Target, the META domain-containing protein of Rhodovastum atsumiense (possibly a single domain of it): MGDKLSQDEFSLLRDGLENHRWLLVSYGGHPVLDGTRITAAFRDGRVSGTAGCNSYSASYERSARELDIGPAISTRIYCTGPEGVMTQERDYLGLLESAARYRVGGDRLTIADATGYSILEYRQSIDL

Starting design, a 64-residue minibinder: QEKEVILVFFSKKKSKSEEEAKKIYEKELRRFVEENGYEVLSEPKPEYGKNYQAIFTTLVRRKQ

Here is the predicted structure of the unmutated complex.
């Protein structure tokens, strides 16, 4: 009766946050700038990826639906385009450090701050 | 390779002290340079805002 998750699909949901590559769709309600790509991968207590121009990483801890992300270390390269890429990068990294909760459903990751406001939305990357 | 890159570490959260902030930075720097194949060329340079909201920068270069 109706579609049910297979054992393999159920196992993927249990992996949840970790061992996937996440592609950012929105930050603070803004769409990601065309021509840029922001990613996050969570593994072994570290989140890493590109913030549009620079590479970054930070420590994280999680339990249940809680997520605590430390301050990021990143390269400090300046990109001249597309317009707004450096502002987007700064805003993204600031929001990432504000993470307090997360939810994974299907191919979507949503991160919220301590007040429960959704601050980051990602989709699972097709490029495995 | 001789291209030098500045690494930056910034926290929105206030640290209780300069010593606490420096400990966190040095741990993250060590991990980052080892994982990404950089060598450190300078001592970390602290720049502090109000209430110990620290920014640290470090000059690094990719190892040959």
């Amino acid at each position: 009766m109706g579609d049910k998750l297979s054992q393999d699909e159920f196992s993927l949901l249990r992996d949840g946050l970790e061992n996937h590559r996440w592609l950012l769709v929105s930050y603070g309600g803004h769409p990601v700038l065309d021509g840029t790509r922001i990613t996050a991968a969570f593994r072994d207590g570290r989140v890493s990826g590109t913030a549009g121009c620079n590479s970054y990483s930070a420590s994280y801890e999680r339990s249940a639906r809680e997520l605590d992300i430390g301050p990021a270390i990143s390269t400090r390269i300046y990109c001249t385009g597309p317009e707004g890429v450096m502002t987007q990068e700064r805003d993204y990294l600031g929001l990432l450090e504000s993470a307090a909760r997360y939810r994974v459903g299907g191919d979507r990751l949503t991160i919220a701050d301590a007040t429960g406001y959704s601050i980051l939305e990602y989709r699972q990357s097709i490029d495995l | 390779q001789e291209k030098e890159v500045i690494l930056v570490f910034f926290s929105k959260k206030k640290s209780k002290s300069e010593e606490e902030a420096k400990k966190i930075y040095e741990k993250e720097l060590r991990r980052f340079v080892e994982e990404n194949g950089y060598e450190v060329l300078s001592e970390p340079k602290p720049e502090y805002g109000k209430n110990y909201q620290a920014i640290f920068t470090t000059l690094v270069r990719r190892k040959q």

The site lay along target residues Pro71 to Arg76, with Arg46 and Ser59 on neighbouring strands and Asp68 and Glu97 nearby. The binder's first strand paired with the target backbone, Ile6 with Arg76 and Val8 with Ser74. Its helix laid Leu29 and Phe32 on target Ile73, while its Glu28 and Glu35 formed salt bridges with target Arg46. All structures and outcomes here came from computed predictions, and no affinity was measured.

## Mutant 1: I6V

I6V raised the predicted affinity. Binder Val6, on the first strand, kept both the backbone hydrogen bond and the packing that isoleucine had made with target Arg76. Valine is a smaller β-branched residue, equally suited to a strand, but the contacts did not explain the gain. This mutant became the parent sequence.

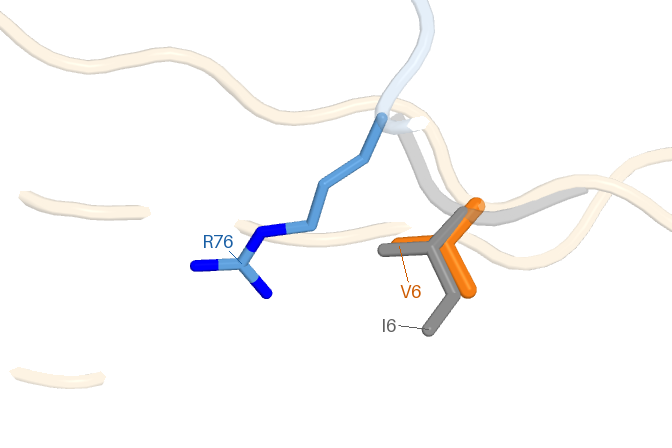
I6V beside target Arg76, with the old side chain in gray, the new one in orange and the target in blue. These views use one predicted model apiece and draw its polar contacts as dashes; the text goes by what most predictions agree on, which may be fewer bonds.

## Mutant 2: S11G and R31Y

With S11G and R31Y together, predicted binding was weaker. In the binder's loop, Ser11 had packed on target Pro71 and hydrogen-bonded to Glu97, whereas glycine only grazed Pro71. On the helix, Tyr31 kept the packing on target Arg46 and removed a like-charge pairing, but binder Glu35 lost its salt bridge to that arginine. Neither replacement could be blamed alone.

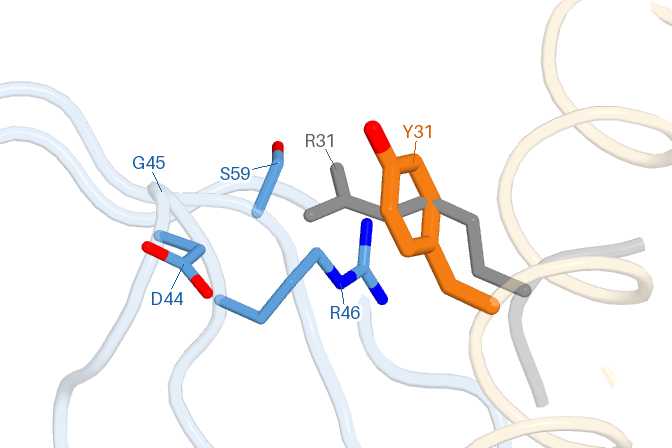
R31Y with target Asp44, Gly45, Arg46 and Ser59.

## Mutant 3: E28Q and F32K

The helix replacements E28Q and F32K sent computed binding sharply down. In the parent sequence, Glu28 bonded to target Arg46 and Ser59, and Phe32 covered target Ser55, Tyr56, Ile73 and Thr75. The mutant could not be placed reliably on the target, perhaps because it removed a helpful charge and put another where a nonpolar ring had packed.

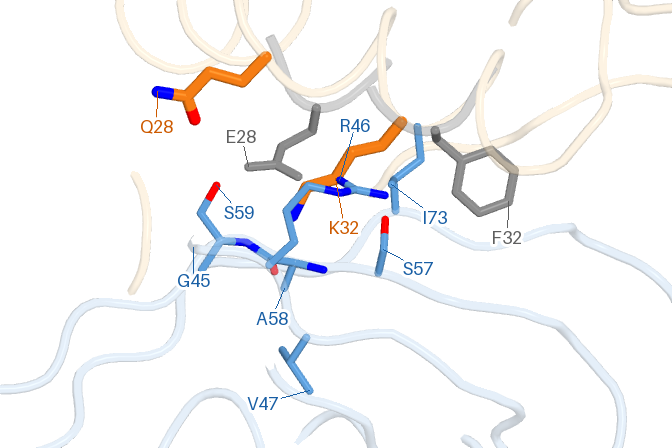
E28Q and F32K overlaid on the parent's pose, near target Arg46, Ser57, Ser59 and Ile73.

## Mutant 4: F32T

F32T was predicted to be very harmful, and no dependable pose emerged. Threonine is small, partly polar and a poor helix former. It probably could not fill the space that the binder's phenylalanine had occupied against target Tyr56, Ile73 and Thr75.

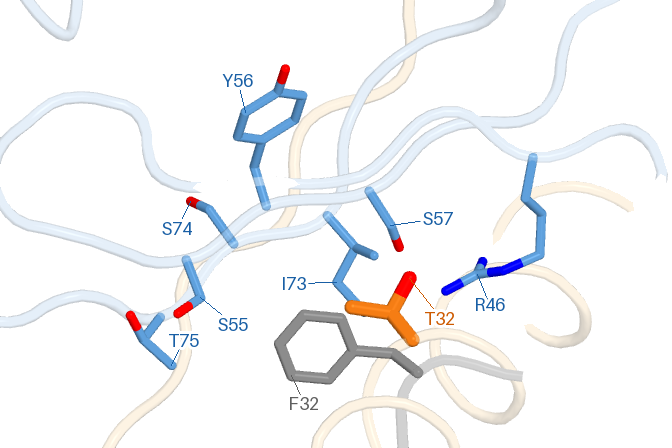
F32T overlaid on the parent's pose, with target Ser55, Tyr56, Ile73 and Thr75.

## Mutant 5: L7M and L29W

The mutant carrying L7M and L29W was far inferior by the score. Binder Leu7 on the strand and Leu29 on the helix had both packed on target Ile73, with Leu7 also reaching Thr75. The new placement was uncertain. Both replacements were hydrophobic, so a mismatch of shape seemed likelier than one of polarity.

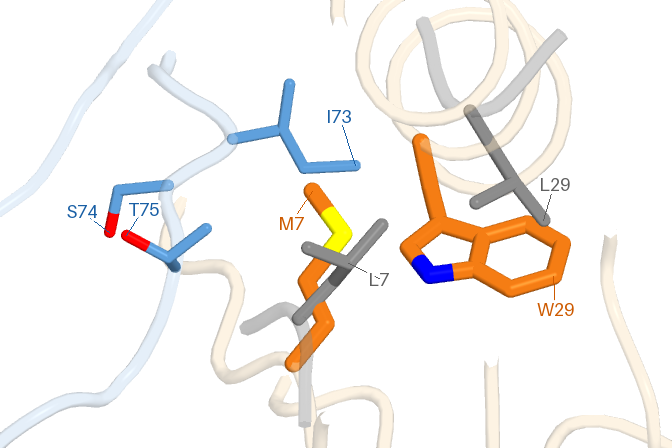
L7M and L29W overlaid on the parent's pose, with target Ile73, Ser74 and Thr75.

## Mutant 6: V6D and S11H

Predicted affinity was lower for V6D combined with S11H. Binder Asp6 retained the backbone bond and packing with target Arg76, but gained no salt bridge despite its opposite charge. His11 only brushed target Pro71 and Glu97, losing the serine's hydrogen bond. Either the loosened loop or aspartate's poor fit to strands could have been responsible.

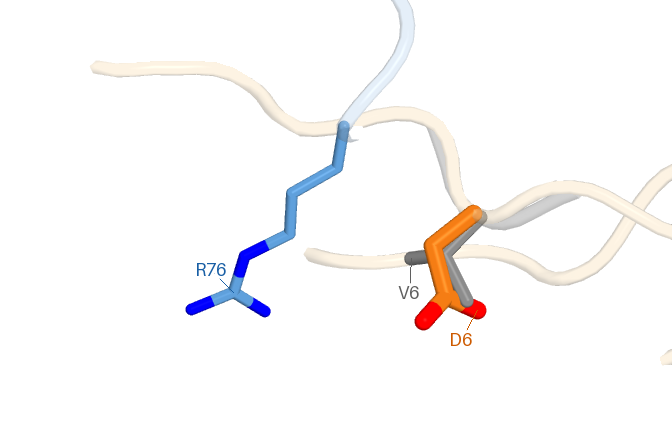
V6D beside target Arg76.

## Mutant 7: F32P

F32P made predicted binding much weaker and left the binder without a credible position. Proline removed the ring that had packed around target Ile73. It also lacks the backbone NH needed within a helix, so it may have distorted the binder itself.

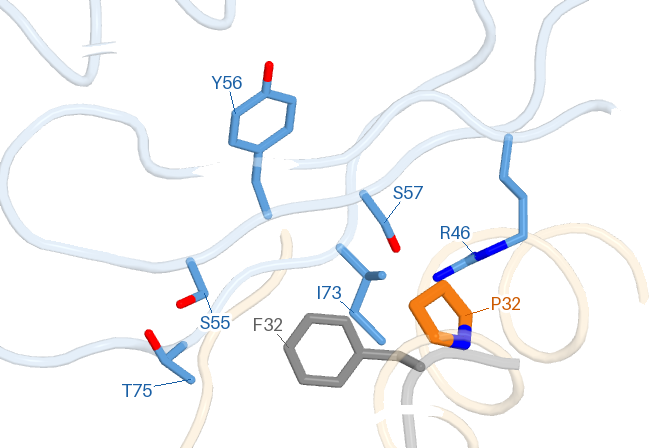
F32P overlaid on the parent's pose, with target Ser55, Tyr56, Ile73 and Thr75.

## Mutant 8: Y25H

Y25H was predicted to be harmless, leaving the score about level. Tyr25 on the binder's helix had only skimmed target Ile73, and histidine made no lasting contact, so there was apparently little to lose. Binder Phe9 picked up packing on Ile73. The replacement was not carried forward.

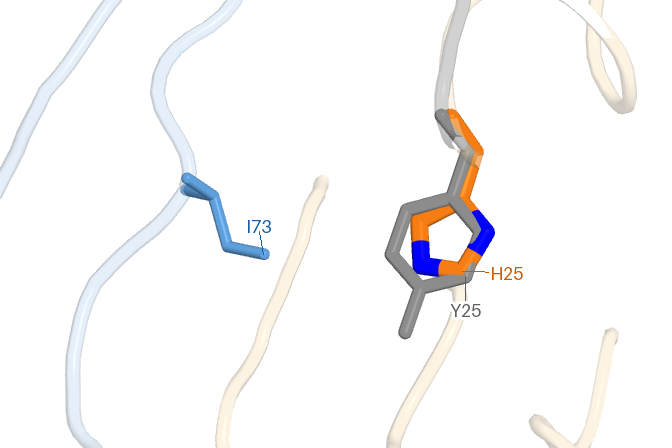
Y25H near target Ile73.

## Mutant 9: E35Y

Computed binding went down with E35Y. The glutamate on the binder's helix had formed a salt bridge with target Arg46, whereas tyrosine made only a glancing contact with Ser48. A neutral ring apparently could not stand in for that charge pair.

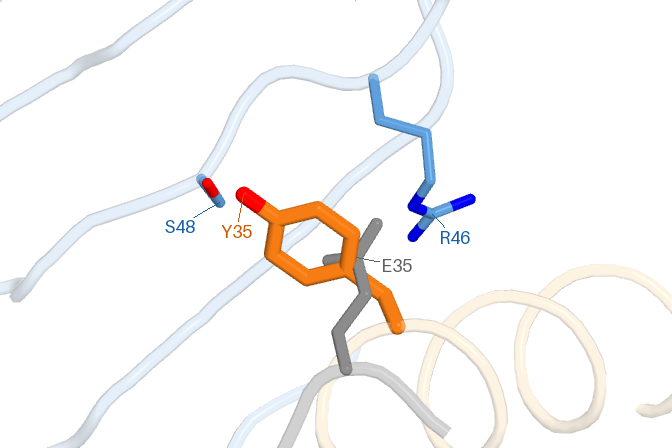
E35Y with target Arg46 and Ser48.

## Mutant 10: E28Q

On its own, E28Q lowered the predicted affinity. Binder Gln28 kept the hydrogen bond to target Ser59 but lost the salt bridge to Arg46, and binder Lys13 came off target Glu97. Since the two side chains have similar shapes, the charge probably mattered. The milder outcome also suggested that F32K had contributed to the large drop in mutant 3.

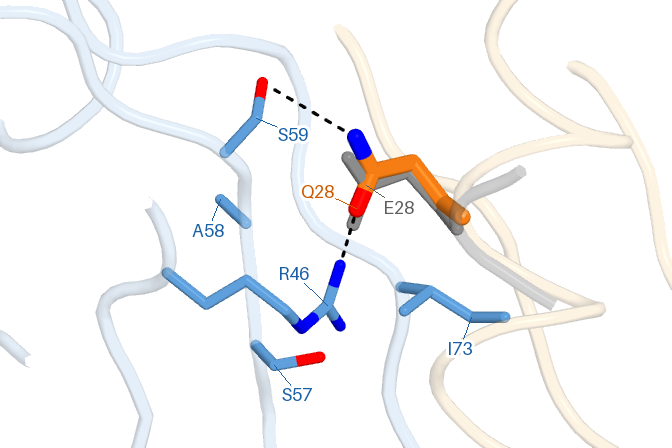
E28Q with target Arg46, Ser57, Ser59 and Ile73.

## Mutant 11: K3I

K3I was superior by the score. Lys3, early in the binder's first strand, had made no persistent contact, but isoleucine packed on target Thr75, and the pose shifted. Binder Glu4 took over the backbone bond to target Arg76 and added packing and a salt bridge. Binder Val6 now paired with target Ser74 in place of Val8, and Leu7 moved from Thr75 to lie on Pro71, Ala72 and Ile73.

The strand had in effect slid by two residues, possibly because a nonpolar side chain at position 3 favored the new register. The parent sequence now carried K3I and I6V.

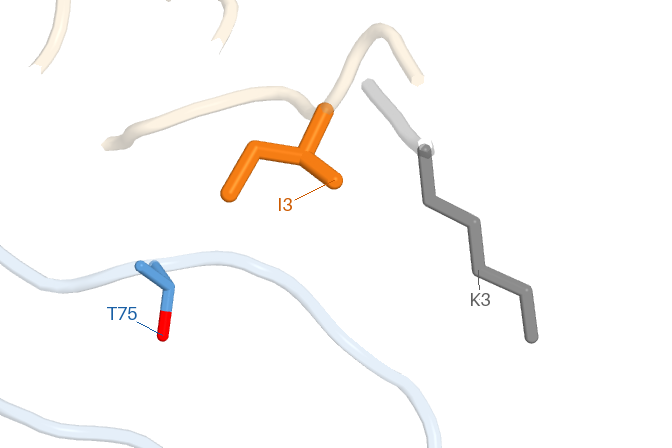
K3I beside target Thr75, with the old binder overlaid on the new pose.

## Mutant 12: F10I

Predicted affinity was much lower after F10I. In the shifted pose, Phe10 in the binder's loop packed on target Gly94 and Glu97, and its backbone hydrogen-bonded to Glu97. The mutant had no trustworthy pose, so the cause was unclear. A β-branched side chain may have restricted the loop unfavorably.

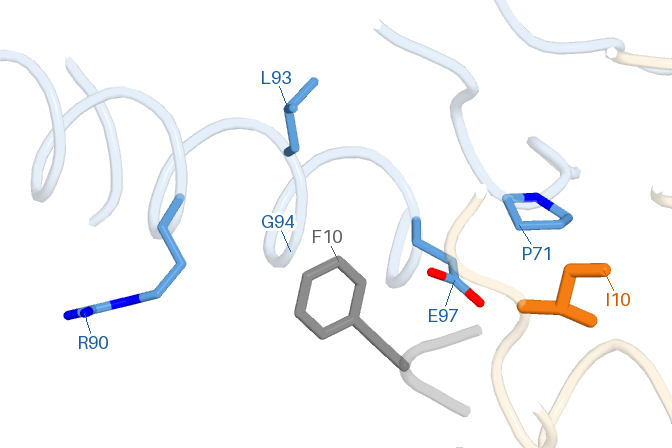
F10I overlaid on the parent's pose, with target Arg90, Leu93, Gly94 and Glu97.

## Mutant 13: Y25W

Y25W was predicted to be harmful. Tryptophan lost the tyrosine's faint contact with target Ile73, binder Ile3 and Val5 came off target Thr75, and binder Glu4 lost its salt bridge to Arg76. Because the smaller histidine had been tolerated in an earlier parent, the larger ring may have acted indirectly, by disturbing how the binder sat.

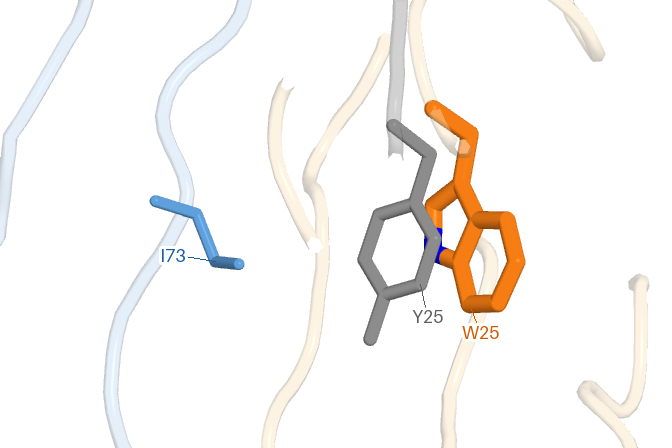
Y25W near target Ile73.

## Mutant 14: L7G and E35D

Together, L7G and E35D weakened predicted binding. Binder Gly7 gave up the leucine's packing on target Pro71 and Ala72 and scarcely reached Ile73, while Asp35 preserved the salt bridge to target Arg46. Binder Phe10 lost contacts with target Gly94 and Glu97, although binder Glu47 gained a salt bridge to Arg76. The missing leucine was the likelier cause, but it was not tested alone.

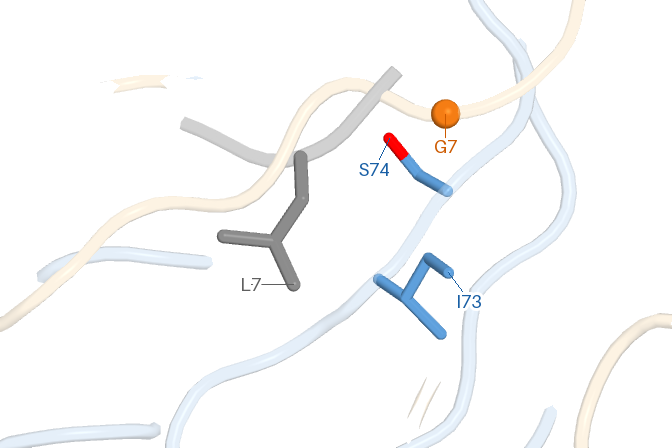
L7G with target Ile73 and Ser74, the old binder overlaid on the new pose.

## Mutant 15: L7F and L29I

Computed binding fell steeply with L7F and L29I, and the prediction settled on no convincing placement. As in mutant 5, both binder leucines touching target Ile73 had been exchanged for other hydrophobic residues. This again suggested a shape-sensitive fit, without showing which position mattered more.

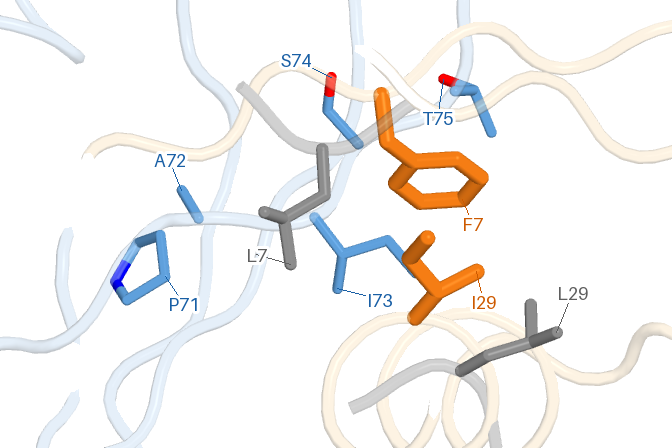
L7F and L29I overlaid on the parent's pose, with target Pro71, Ala72, Ile73 and Thr75.

## Mutant 16: V6I

V6I, restoring the starting residue, was far inferior by the score. Binder Val6 had paired with target Ser74 and packed on Arg76, but isoleucine packed on Ile73 instead. Binder Ile3 left Thr75, and Glu4 lost its backbone bond and packing with Arg76. New loop bonds to target Asp68 and Glu97 did not compensate. One extra carbon seemed enough to upset the shifted strand pairing.

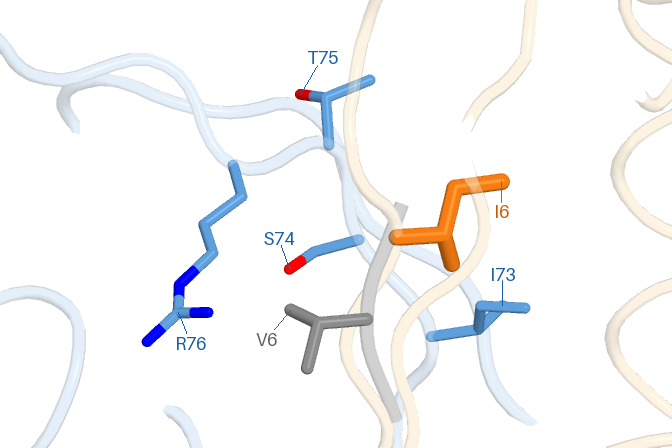
V6I with target Ile73, Ser74, Thr75 and Arg76.

## Mutant 17: V6D

Predicted binding was weaker with V6D alone. Binder Asp6 packed on target Arg76 and bonded to its backbone rather than to that of Ser74, resembling the old register, again without a salt bridge. Binder Ile3 lost its packing on Thr75, as did Glu4 on Arg76. Added helix contacts with target Asp44 and Arg46 apparently did not make up for the displaced strand.

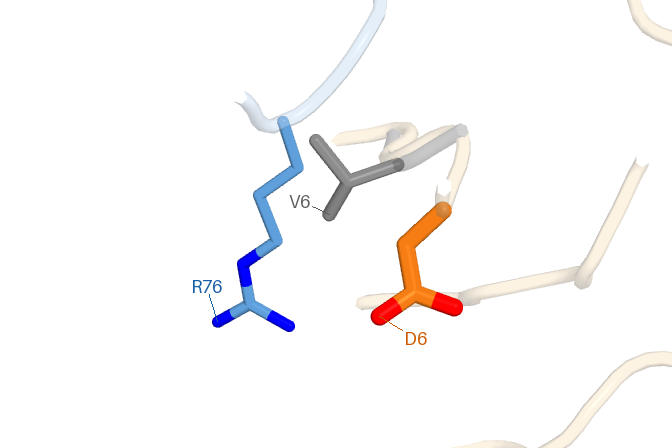
V6D beside target Arg76, with the old binder overlaid on the new pose.

## Mutant 18: F10K and S11G

With F10K and S11G, predicted affinity was much higher. Binder Phe10 and Ser11 had both hydrogen-bonded through their backbones to target Glu97, yet neither new residue held a steady contact. The gains lay elsewhere: binder Ile3 reached target Ile77, Val5 packed on Ile73, and Lys13 formed a salt bridge with Asp68, while Lys14 let go of Ile69 and Glu97.

A more flexible loop may have let the strand and Lys13 settle better. Neither replacement was isolated, and both entered the parent sequence.

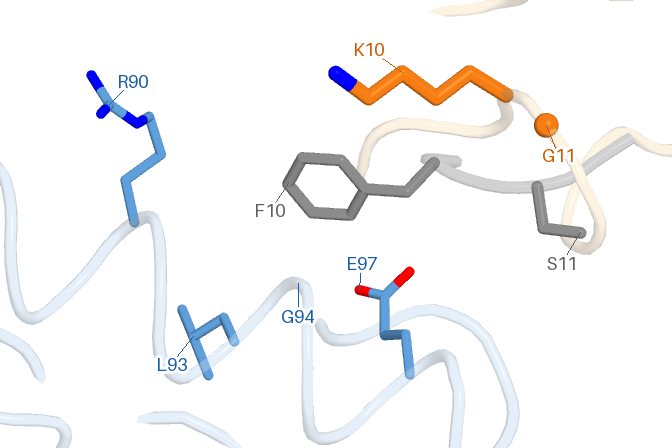
F10K and S11G near target Arg90, Leu93, Gly94 and Glu97.

## Mutant 19: F32Q

F32Q was predicted to be severely harmful, and the binder's position became uncertain. Its Phe32 had spanned target Ser55, Tyr56, Ile73, Ser74 and Thr75. Glutamine suits a helix, so the loss pointed to the missing nonpolar ring, consistent with the other replacements at this position.

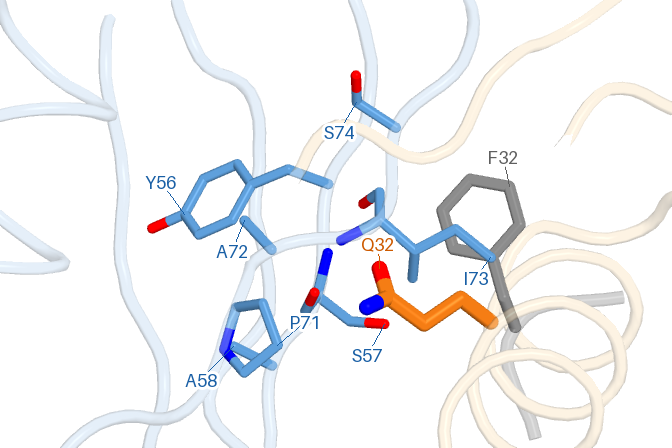
F32Q overlaid on the parent's pose, with target Tyr56, Ser57, Ile73 and Ser74.

## The final design

The best design was mutant 18, carrying K3I, I6V, F10K and S11G. Its predicted binding was far stronger than that of the start, and its interface was modelled with confidence.

Final sequence: QEIEVVLVFKGKKKSKSEEEAKKIYEKELRRFVEENGYEVLSEPKPEYGKNYQAIFTTLVRRKQ

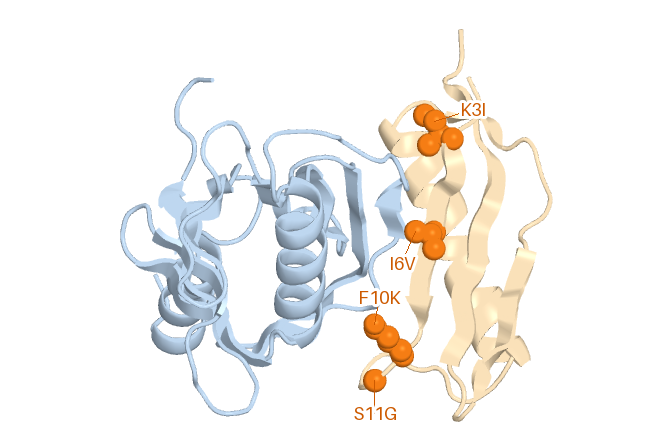
The final complex, with the target in pale blue, the binder in pale orange and the side chains that differ from the start as orange spheres.

## What the target wants from a binder

The predictions favored a binder strand paired with the target's backbone at Ser74 and Arg76, through binder Val6 and Glu4, with Glu4 also forming a salt bridge to Arg76. They preferred a nonpolar isoleucine at position 3, against target Thr75 and Ile77, and valine over isoleucine or aspartate at position 6.

Target Ile73 was the center of the packing, contacted by binder Val5, Leu7, Leu29 and Phe32. The models favored keeping the aromatic ring at position 32, where every replacement tried cost the pose. They also favored the leucines at 7 and 29, although these were changed only in combinations.

Near target Arg46, the predictions favored acidic side chains. Binder Glu35 held its salt bridge in the final design, while Glu28, preferred to glutamine in the earlier pose, ended up packing on Ile73. In the loop, they favored Lys10 and Gly11 as a pair, with binder Lys13 reaching target Asp68 and Glu97. They argued against isoleucine at position 10, tryptophan at 25 and replacements that pulled the strand out of its final register.